The site on this acyl-CoA thioester hydrolase from Crossiella poses a problem of mixed chemistry. A short helix presents a glutamate beside aromatic side chains, and the neighbouring loops add arginines and a histidine, so a binder has to accommodate both signs of charge and a nonpolar patch within one footprint.

Target sequence: MPVYITQVRPRWADMDVFHHVNHAAVVTLLEEARAGLLFVQAARLGFAELSNGLVLSRLEVDYKGQLRYTGGEVYAEVSIENLRHASFVVRHTLHTGANAEDPVAVTARTTLVPFDVSAQRPRRLSGAEREFLAGYQVGESVG

Starting antibody Fv: VH: QITLKESGPTLVKPTQTLTLTCTVSGFSLTSYGVHWIRQPPGKALEWLGVIYMEGNTRYNAAFMSRLTITKDNSKNQVVLTMNNMDPVDTATYYCARLGADGVGFLYWGQGTLVTVSS VL: DIQMTQSPSSLSASVGDRVTITCKASQDIEDELAWYQQKPGKAPKLLIYDATKRFTGVPDRFSGSGYGTDFTFTISSLQPEDIATYFCQQDDPRSWTFGQGTKLEIK

Predicted complex (target, then binder):
């Protein structure tokens, strides 16, 4: 089970004129979802340095359904793809409601590059950071 | 000092279930994953699977239908369970951990030979 | 599925010889390759990681090179204690494919 499950909360002010969560606000919800893994979960397990510098180099979003403001949270899944020494892809899925059974509304991929803030340059992930991220990497191992 | 040690039966009959325990010391199972790797006599090493620090597992596709890895963080134990053993599963079984800098399997147990025969 | 093809399967050399072993990946693995030494009855010992970097305490005579799909392991001057089986390992976080090994003997 290589998926991080979390909840994100749309705000009333995020709605557009069509009574759905604004496309730009969706991007903010995606960031909150991956922050649950990359900052909160990572810090809890001793990988707090991962959160100190990540640069987004690419964002891809597929809008498959509509998100509405309900006053509640929406179910989100976060996982890792294409894990390399100096980059990785975060896969996101947001559902239309709070349950895993609710339809998928949004899928997204972000490419992240670890960054050394002190040296002002990209850095490689440590082996421990890579193993942490590998625990959430999508796909089965091949022999 | 980081150590891993495999324990369990050395002889198993065909169709039976193998259970091996890896006892670790010098590191926390909440900070590192533990891998299982085997080597049939005279043959190449085969990676079997891993249990990560958060409890997620990943298995080699060739074995995933009969392989389960579990752990108990407080006991420093990782348990391999492999169902429906066959003579071709005769091998030395290792538990191993990656180096902190992610460079490869730096820490290995001494291995335990498991023979599968009637 | 990433396959690691290692050659030769065995070789015999004299003390002082330069020994070269190759490993070829079925797809681009960048520098994610390790080399191990295994003596009979013992667990493998890591020598080289990230294709080119010697692990702490590994003698200077051991070296690795390559990037992408083609990798080379070299012992610059063979010593009697270097008798072992050597193998490469691709360390993709999703799989951990090993080469079949090269048995090295002193003649």
């Amino acid at each position: 089970m290589p998926v991080y499950i979390t909840q994100v909360r749309p705000r009333w002010a995020d709605m557009d004129v069509f009574h759905h969560v604004n496309h730009a606000a969706v991007v903010t919800l995606l960031e909150e979802a991956r922050a649950g893994l990359l900052f909160v979960q990572a810090a809890r397990l001793g990988f707090a340095e991962l959160s100190n510098g990540l640069v987004l180099s690419r964002l891809e979003v597929d809008y498959k359904g509509q998100l509405r403001y309900t006053g509640g949270e929406v179910y989100a899944e976060v996982s890792i793809e294409n894990l390399r020494h100096a980059s990785f892809v975060v896969r996101h899925t947001l559902h239309t409601g709070a349950n895993a059974e609710d339809p998928v509304a949004v899928t997204a991929r972000t490419t992240l590059v670890p960054f050394d803030v002190s040296a002002q340059r990209p850095r490689r992930l440590s082996g421990a950071e890579r193993e942490f991220l590998a625990g959430y990497q999508v796909g089965e191992s091949v022999g | 000092q980081i150590t891993l040690k495999e324990s369990g039966p050395t002889l198993v009959k065909p169709t039976q279930t193998l259970t091996l325990t890896c006892t670790v010391s010098g590191f926390s199972l909440t900070s590192y994953g533990v891998h299982w790797i085997r080597q049939p006599p005279g043959k190449a090493l085969e990676w079997l699977g891993v249990i990560y620090m958060e409890g997620n597992t990943r298995y080699n596709a060739a074995f995933m239908s009969r392989l389960t890895i579990t752990k108990d963080n407080s006991k420093n134990q990782v348990v391999l369970t492999m169902n429906n053993m066959d003579p071709v599963d005769t091998a030395t079984y290792y538990c191993a951990r990656l180096g902190a800098d992610g460079v490869g399997f730096l820490y290995w147990g001494q291995g335990t030979l498991v023979t599968v025969s009637s | 599925d990433i396959q690691m093809t290692q050659s030769p399967s065995s070789l015999s050399a004299s003390v002082g010889d330069r020994v070269t072993i190759t490993c070829k990946a079925s797809q681009d693995i960048e520098d994610e390759l390790a080399w191990y030494q295994q003596k009979p009855g013992k667990a493998p010992k890591l020598l080289i990681y990230d294709a080119t970097k010697r692990f702490t305490g590994v003698p200077d005579r051991f070296s690795g090179s390559g990037y992408g799909t083609d990798f080379t392991f070299t012992i610059s001057s063979l010593q009697p204690e270097d008798i072992a089986t050597y193998f490469c390992q691709q360390d993709d976080p999703r799989s951990w494919t090993f080469g079949q090994g090269t048995k090295l003997e002193i003649k």

Every structure here is computed, and every verdict on binding comes from a prediction about the interface, with nothing measured. Numbering is sequential along each chain and follows no antibody scheme. Binder residues are marked heavy or light, and unmarked residues belong to the target. Each variant is compared with the parent sequence, meaning the best design up to that point.

The first variant has leucine in place of heavy Met53, a CDR-H2 residue that rests against target Phe47, Glu131 and Phe132. The predicted binding outcome, with the parent sequence as the point of comparison, is a loss. No reliable pose emerges. Leucine is also hydrophobic, so this patch may need the reach and flexibility of unbranched methionine.

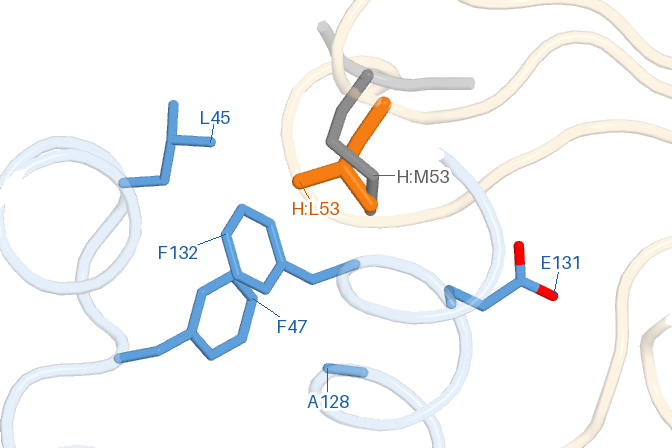
Leucine (orange) in place of heavy Met53 (gray), with target residues including Phe47, Glu131 and Phe132 in blue. Throughout, dashed lines are the polar contacts of just the one model drawn; the description keeps to bonds found in a majority of the models.

In CDR-H3, tryptophan goes in place of heavy Ala100 and leucine in place of heavy Asp101. The alanine makes a backbone-to-backbone hydrogen bond with Ala128, and the aspartate grazes Gly127. Predicted binding after these mutations is far weaker. The model cannot place the variant with confidence. Added bulk may crowd the start of the target helix, but neither mutation is tested alone.

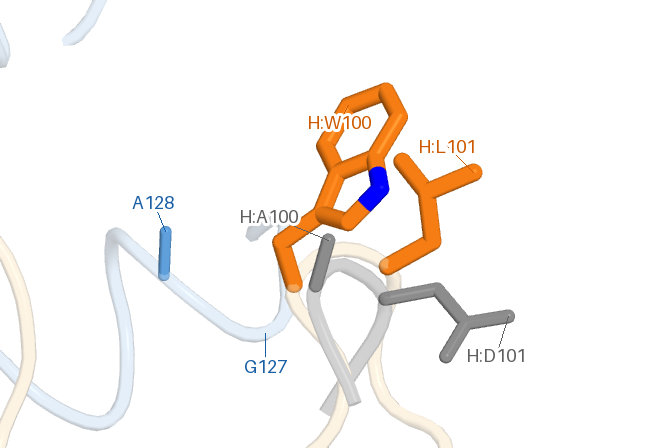
Tryptophan and leucine in place of heavy Ala100 and Asp101, laid onto the parent's pose beside target Gly127 and Ala128.

Next comes tyrosine in place of heavy Arg58, which hydrogen bonds from CDR-H2 to the backbone of Ala134 and Gln137. Benchmarked against the parent sequence, this variant ranks lower for predicted binding. Its pose is uncertain, but a single hydroxyl on a rigid ring is probably a poor substitute for arginine's several hydrogen bond donors.

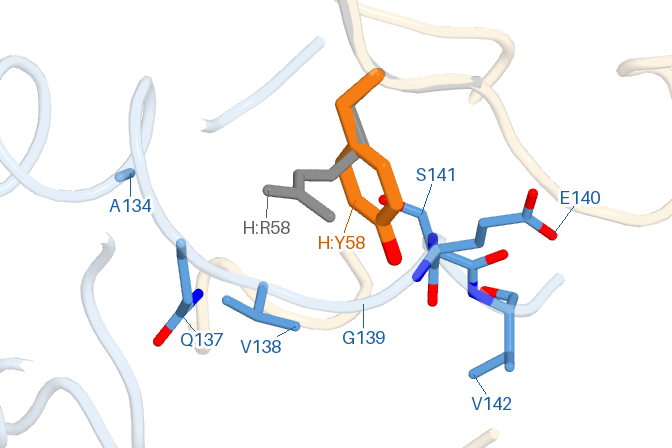
Tyrosine in place of heavy Arg58, laid onto the parent's pose near target Ala134, Gln137 and Gly139.

Another variant has glycine in place of heavy Ala100 and glutamine in place of heavy Asp101, the pair that meets Ala128 and Gly127. Its modelled engagement with the target likely fades. There are no dependable contacts to read. Glycine may loosen the loop, or the lost charge may matter, and the two effects cannot be separated.

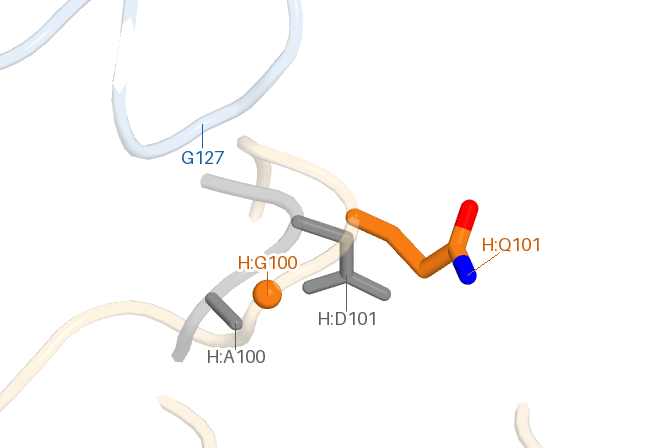
Glycine and glutamine in place of heavy Ala100 and Asp101, with target Gly127.

Valine goes in place of heavy Glu54, which lies against Tyr136 from CDR-H2. Should the binder carry this mutation, its affinity is expected to fall sharply. The complex has no trustworthy pose. A short, branched side chain plausibly lacks both the reach and the polar tip that suit a tyrosine neighbour.

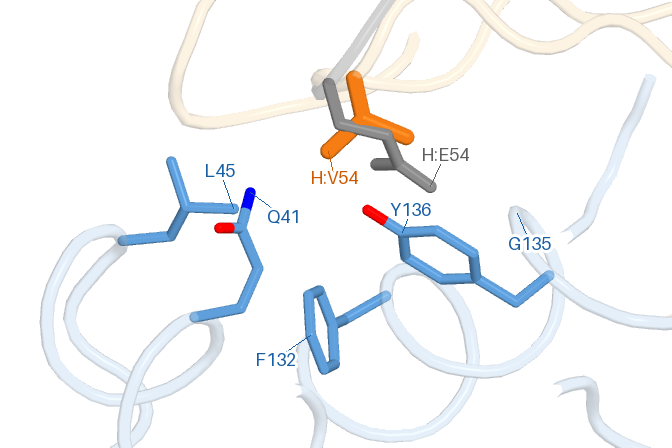
Valine in place of heavy Glu54, with target Gln41, Leu45, Phe132 and Tyr136.

In CDR-L1, alanine goes in place of light Glu32, which contacts His85 and forms a salt bridge with Arg130. The computed outcome against the parent sequence is a large loss. No pose is secure, though removing a carboxylate from this basic part of the target is a likely cause.

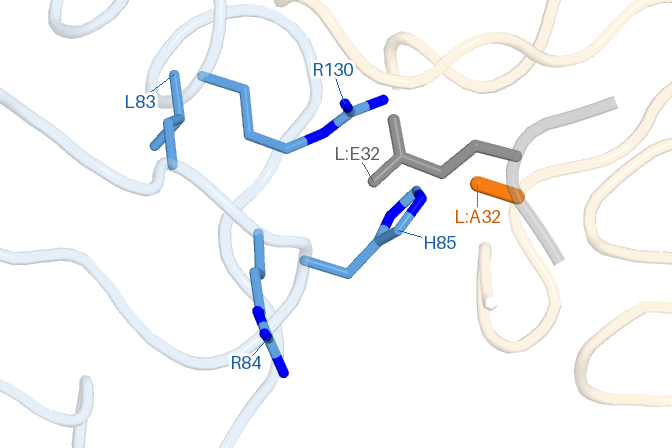
Alanine in place of light Glu32, with target Arg84, His85 and Arg130.

Back in CDR-H2, alanine goes in place of heavy Met53, the residue facing Phe47, Glu131 and Phe132. Binding after this mutation is predicted to be much weaker. The pose is unresolved. Alanine fares worse than leucine did, which suggests that nonpolar volume matters here as well as shape.

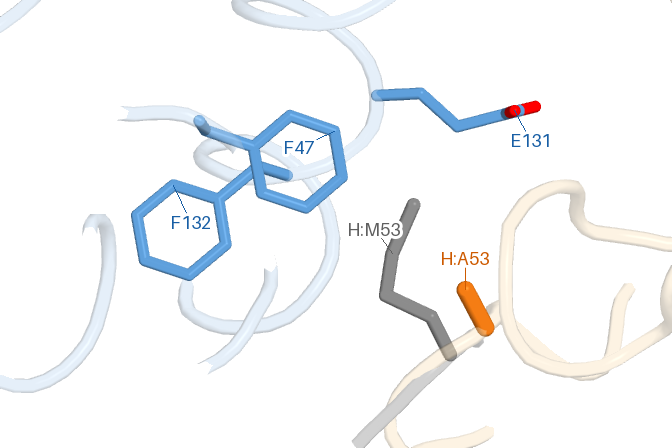
Alanine in place of heavy Met53, with target Phe47, Glu131 and Phe132.

In CDR-L3, threonine goes in place of light Ser95, which only brushes Val142. Set against the parent sequence, the variant ranks about equally for predicted binding. Threonine makes a glancing contact with Ser141, and light Glu30 stops packing against Arg84. An extra methyl group seems to matter little at this edge, and the starting design remains the parent sequence.

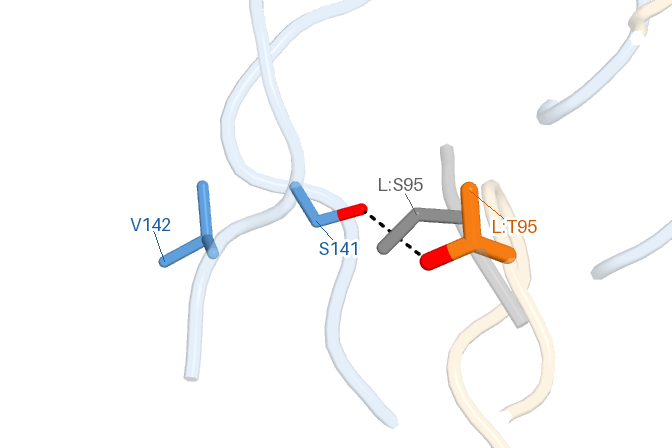
Threonine in place of light Ser95, with target Ser141 and Val142.

Glutamine goes in place of heavy Asn56, whose amide hydrogen bonds from CDR-H2 to the backbone of Gly135. In the model, engagement with the target likely intensifies. Glutamine keeps the bond and also packs against Gly135, while heavy Ala100 loses its backbone bond to Ala128. The extra methylene probably helps cover a surface that glycine leaves open. This variant becomes the parent sequence.

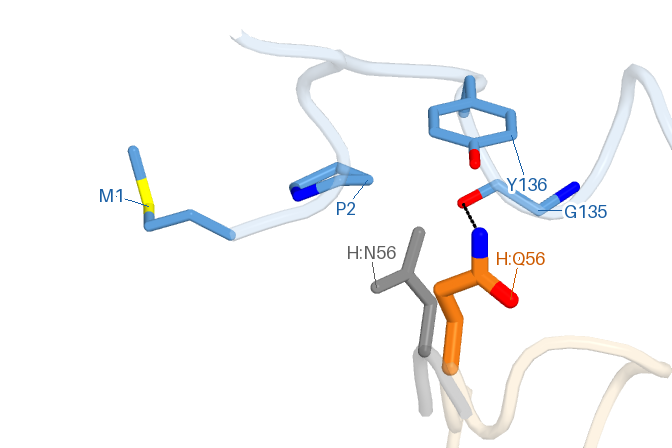
Glutamine in place of heavy Asn56, with target Pro2, Gly135 and Tyr136.

Leucine goes in place of light Trp96, a CDR-L3 residue in marginal contact with Val142. With this mutation, the binder's predicted affinity rises greatly. Leucine has no lasting contact with the target, but heavy Met53 now reaches Ala128, and the backbones of heavy Asp101 and heavy Gly102 hydrogen bond to Arg124. Light Lys53 no longer sits close to the like charge of Arg124, and heavy Glu54 loses its packing against Gln41. The benefit appears indirect, perhaps because a smaller side chain near the junction of the two chains lets CDR-H3 resettle. The mutation is carried forward.

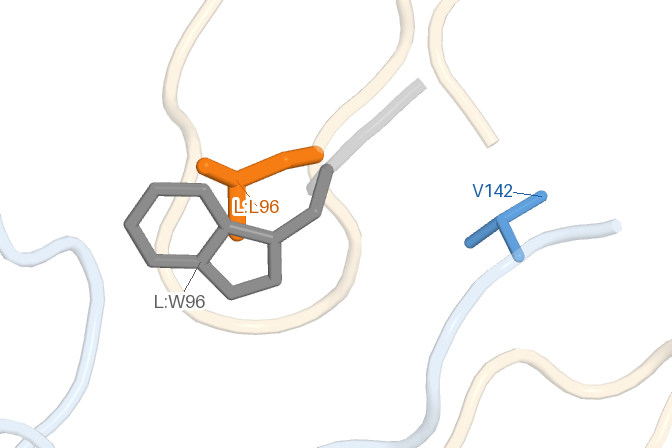
Leucine in place of light Trp96, with target Val142.

The next variant combines histidine in place of heavy Arg58 with leucine in place of light Pro93. The arginine now bonds to the backbone of Gln137 and Gly139, and the CDR-L3 proline lies against Leu83, Arg130 and Ala134. Relative to the parent sequence, the predicted outcome is a large loss. Histidine holds no stable contact, while leucine meets Arg130, Glu131 and Ala134. Both CDR-H3 bonds to Arg124 vanish and light Lys53 nears that arginine again, although light Glu32 and light Asp31 gain salt bridges. Losing heavy Arg58 is a plausible cause, given the tyrosine result, but either mutation may contribute.

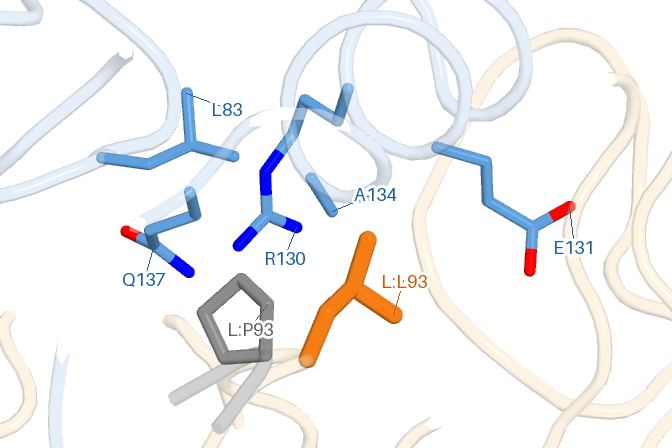
Leucine in place of light Pro93, with target Leu83, Arg130, Glu131 and Ala134.

Phenylalanine goes in place of heavy Glu54, and leucine in place of light Asp91 in CDR-L3. The glutamate hydrogen bonds to Gln41 and Tyr136 and lies against Leu45, Phe132 and Tyr136. The aspartate contacts and hydrogen bonds to His85, and holds Arg130 by a salt bridge and a backbone bond. Modelled binding after these mutations is far weaker. Phenylalanine retains only the packing with Leu45 and Phe132, leucine retains only the backbone bond, and nearby light chain acids change partners. Stripping polar contacts from two regions probably explains the drop, in unknown shares.

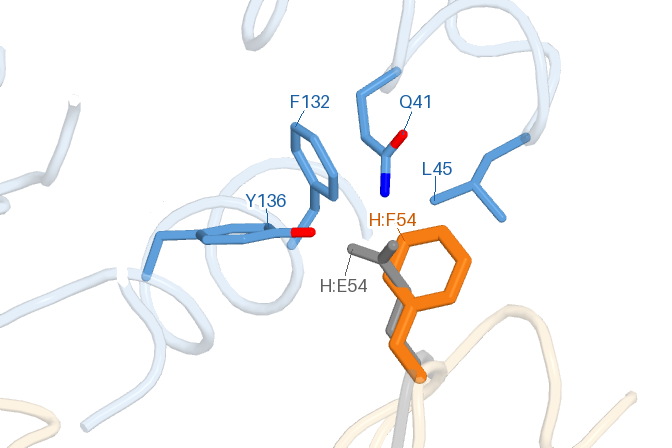
Phenylalanine in place of heavy Glu54, with target Gln41, Leu45, Phe132 and Tyr136.

Valine goes in place of heavy Gly102, whose backbone bonds to Arg124, along with glutamine in place of light Ser95, which now skims Ser141. Compared with the parent sequence, this variant ranks higher for predicted binding. The new residues make only faint contacts, valine with Gly127 and glutamine with Ser141. Around them, heavy Leu98 gains packing against Gly127, and heavy Ala100 and heavy Asp101 form backbone-to-backbone bonds with Ala128 and Gly127, respectively. The loop's bonds to Arg124 go, as does the contact of heavy Met53 with Ala128. CDR-H3 may fit the start of the helix better, though neither mutation can take sole credit. Both enter the parent sequence.

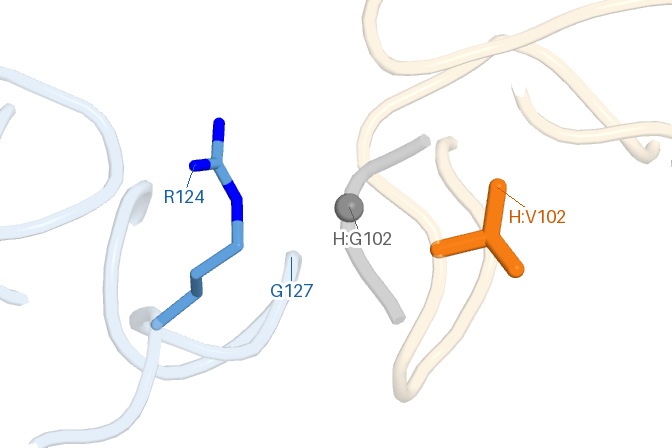
Valine in place of heavy Gly102, with target Arg124 and Gly127.

Isoleucine goes in place of heavy Val103, which sits against His85 and Arg130 from CDR-H3. Predicted engagement with the target likely remains steady. Isoleucine touches the same two residues, and light Arg94 loses contact with Gly139. There seems to be room for another carbon but no reward for it, so valine stays.

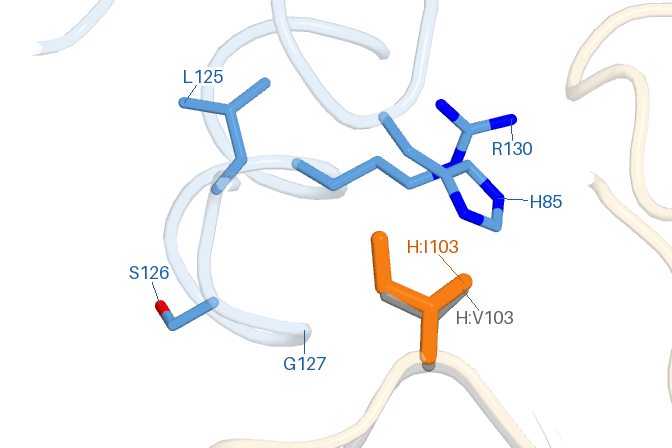
Isoleucine in place of heavy Val103, with target His85, Gly127 and Arg130.

Leucine goes in place of heavy Arg58, the partner of the Gln137 and Gly139 backbone, and aspartate in place of light Glu32. That glutamate now lies against Arg84 and His85, forming a salt bridge with the first and bonding to the backbone of the second. Should the binder carry both mutations, its computed affinity falls steeply. Leucine finds no steady partner. Aspartate still packs and hydrogen bonds with His85 but pairs with Arg130, and the heavy chain loses packing at Gly127, Ala128 and Phe132. Shorter side chains may miss the original partners at both sites, although the aspartate's own cost is unknown.

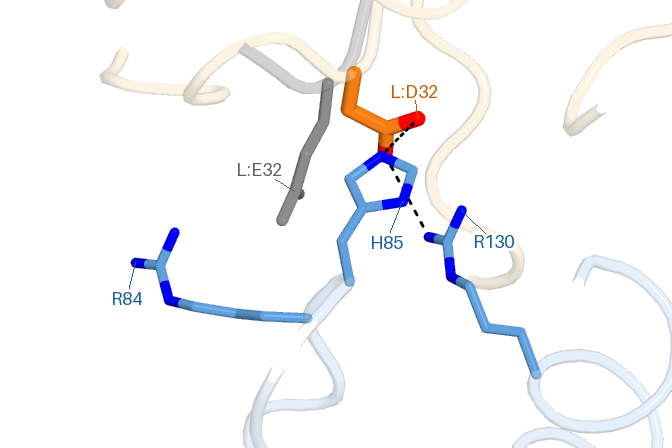
Aspartate in place of light Glu32, with target Arg84, His85 and Arg130.

Lysine goes in place of light Glu32, the same neighbour of Arg84 and His85. The predicted result, taking the parent sequence as reference, is a large loss. Lysine still touches His85 but brings positive charge close to Arg130, and heavy Val103 and light Asp91 both stop packing against His85. Together with the alanine variant, this suggests a need for negative charge here.

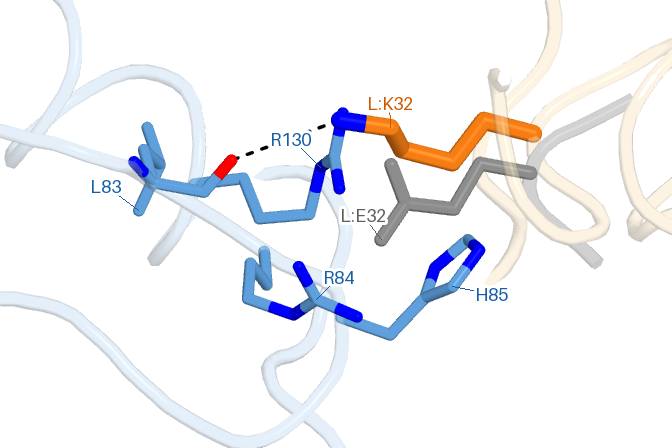
Lysine in place of light Glu32, with target Arg84, His85 and Arg130.

Proline goes in place of light Gln95, which just reaches Ser141. Binding after this mutation is predicted to be weaker. Proline makes no consistent contact. Light Asp91 loses its salt bridge with Arg130, and heavy chain packing at Ala128 and Phe132 thins, although heavy Arg58 gains a bond to the Ala134 backbone. Since serine, threonine and glutamine all appear tolerated, proline's constrained backbone may distort CDR-L3. Glutamine stays.

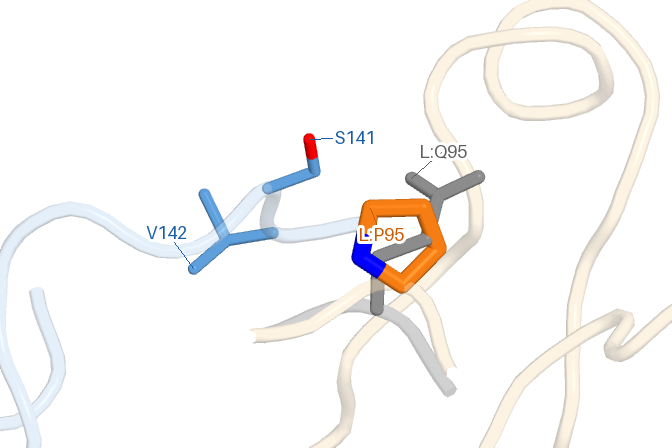
Proline in place of light Gln95, with target Ser141 and Val142.

The best design overall has glutamine in place of heavy Asn56, valine in place of heavy Gly102, glutamine in place of light Ser95 and leucine in place of light Trp96. It ranks far above the start for predicted binding, and its interface is modelled with confidence.

Final sequence: VH: QITLKESGPTLVKPTQTLTLTCTVSGFSLTSYGVHWIRQPPGKALEWLGVIYMEGQTRYNAAFMSRLTITKDNSKNQVVLTMNNMDPVDTATYYCARLGADVVGFLYWGQGTLVTVSS VL: DIQMTQSPSSLSASVGDRVTITCKASQDIEDELAWYQQKPGKAPKLLIYDATKRFTGVPDRFSGSGYGTDFTFTISSLQPEDIATYFCQQDDPRQLTFGQGTKLEIK

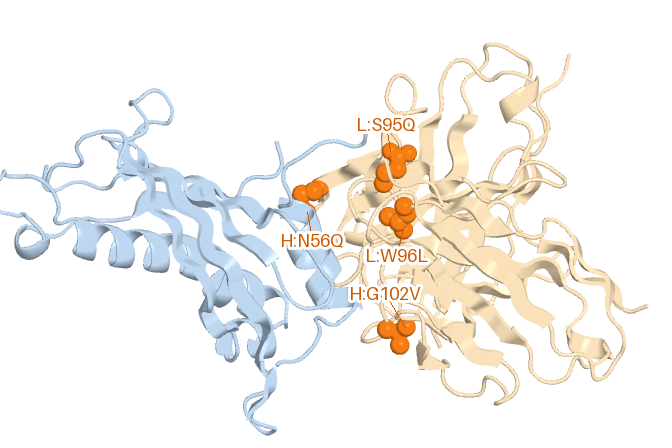
The whole final complex, with the target pale blue, the binder pale orange and side chains that differ from the start as orange spheres.

On the heavy chain, the predictions favor long, flexible side chains in CDR-H2: methionine at 53 against Phe47 and Phe132, glutamate at 54 for Gln41 and Tyr136, glutamine at 56 over Gly135, and arginine at 58 for the target backbone beyond the helix. Heavy His35 and the backbone of heavy Gly33 hydrogen bond to Glu131, though no variant tests them. CDR-H3 meets Gly127 and Ala128 largely through its backbone, and heavy position 103 accepts valine or isoleucine.

On the light chain, they favor acids facing Arg84, His85, Arg124 and Arg130. The evidence is clearest for light Glu32, with acids at light positions 30, 31, 50 and 91 completing the modelled network. Residues with little direct contact also count: leucine is preferred to tryptophan at light 96, and heavy Val102 and light Gln95 are favored as a pair. The predictions argue against shortening heavy Met53, replacing heavy Arg58, putting bulky hydrophobic residues at heavy 100 and 101 together, placing proline at light 95, or trading the interface acids for nonpolar or positive side chains.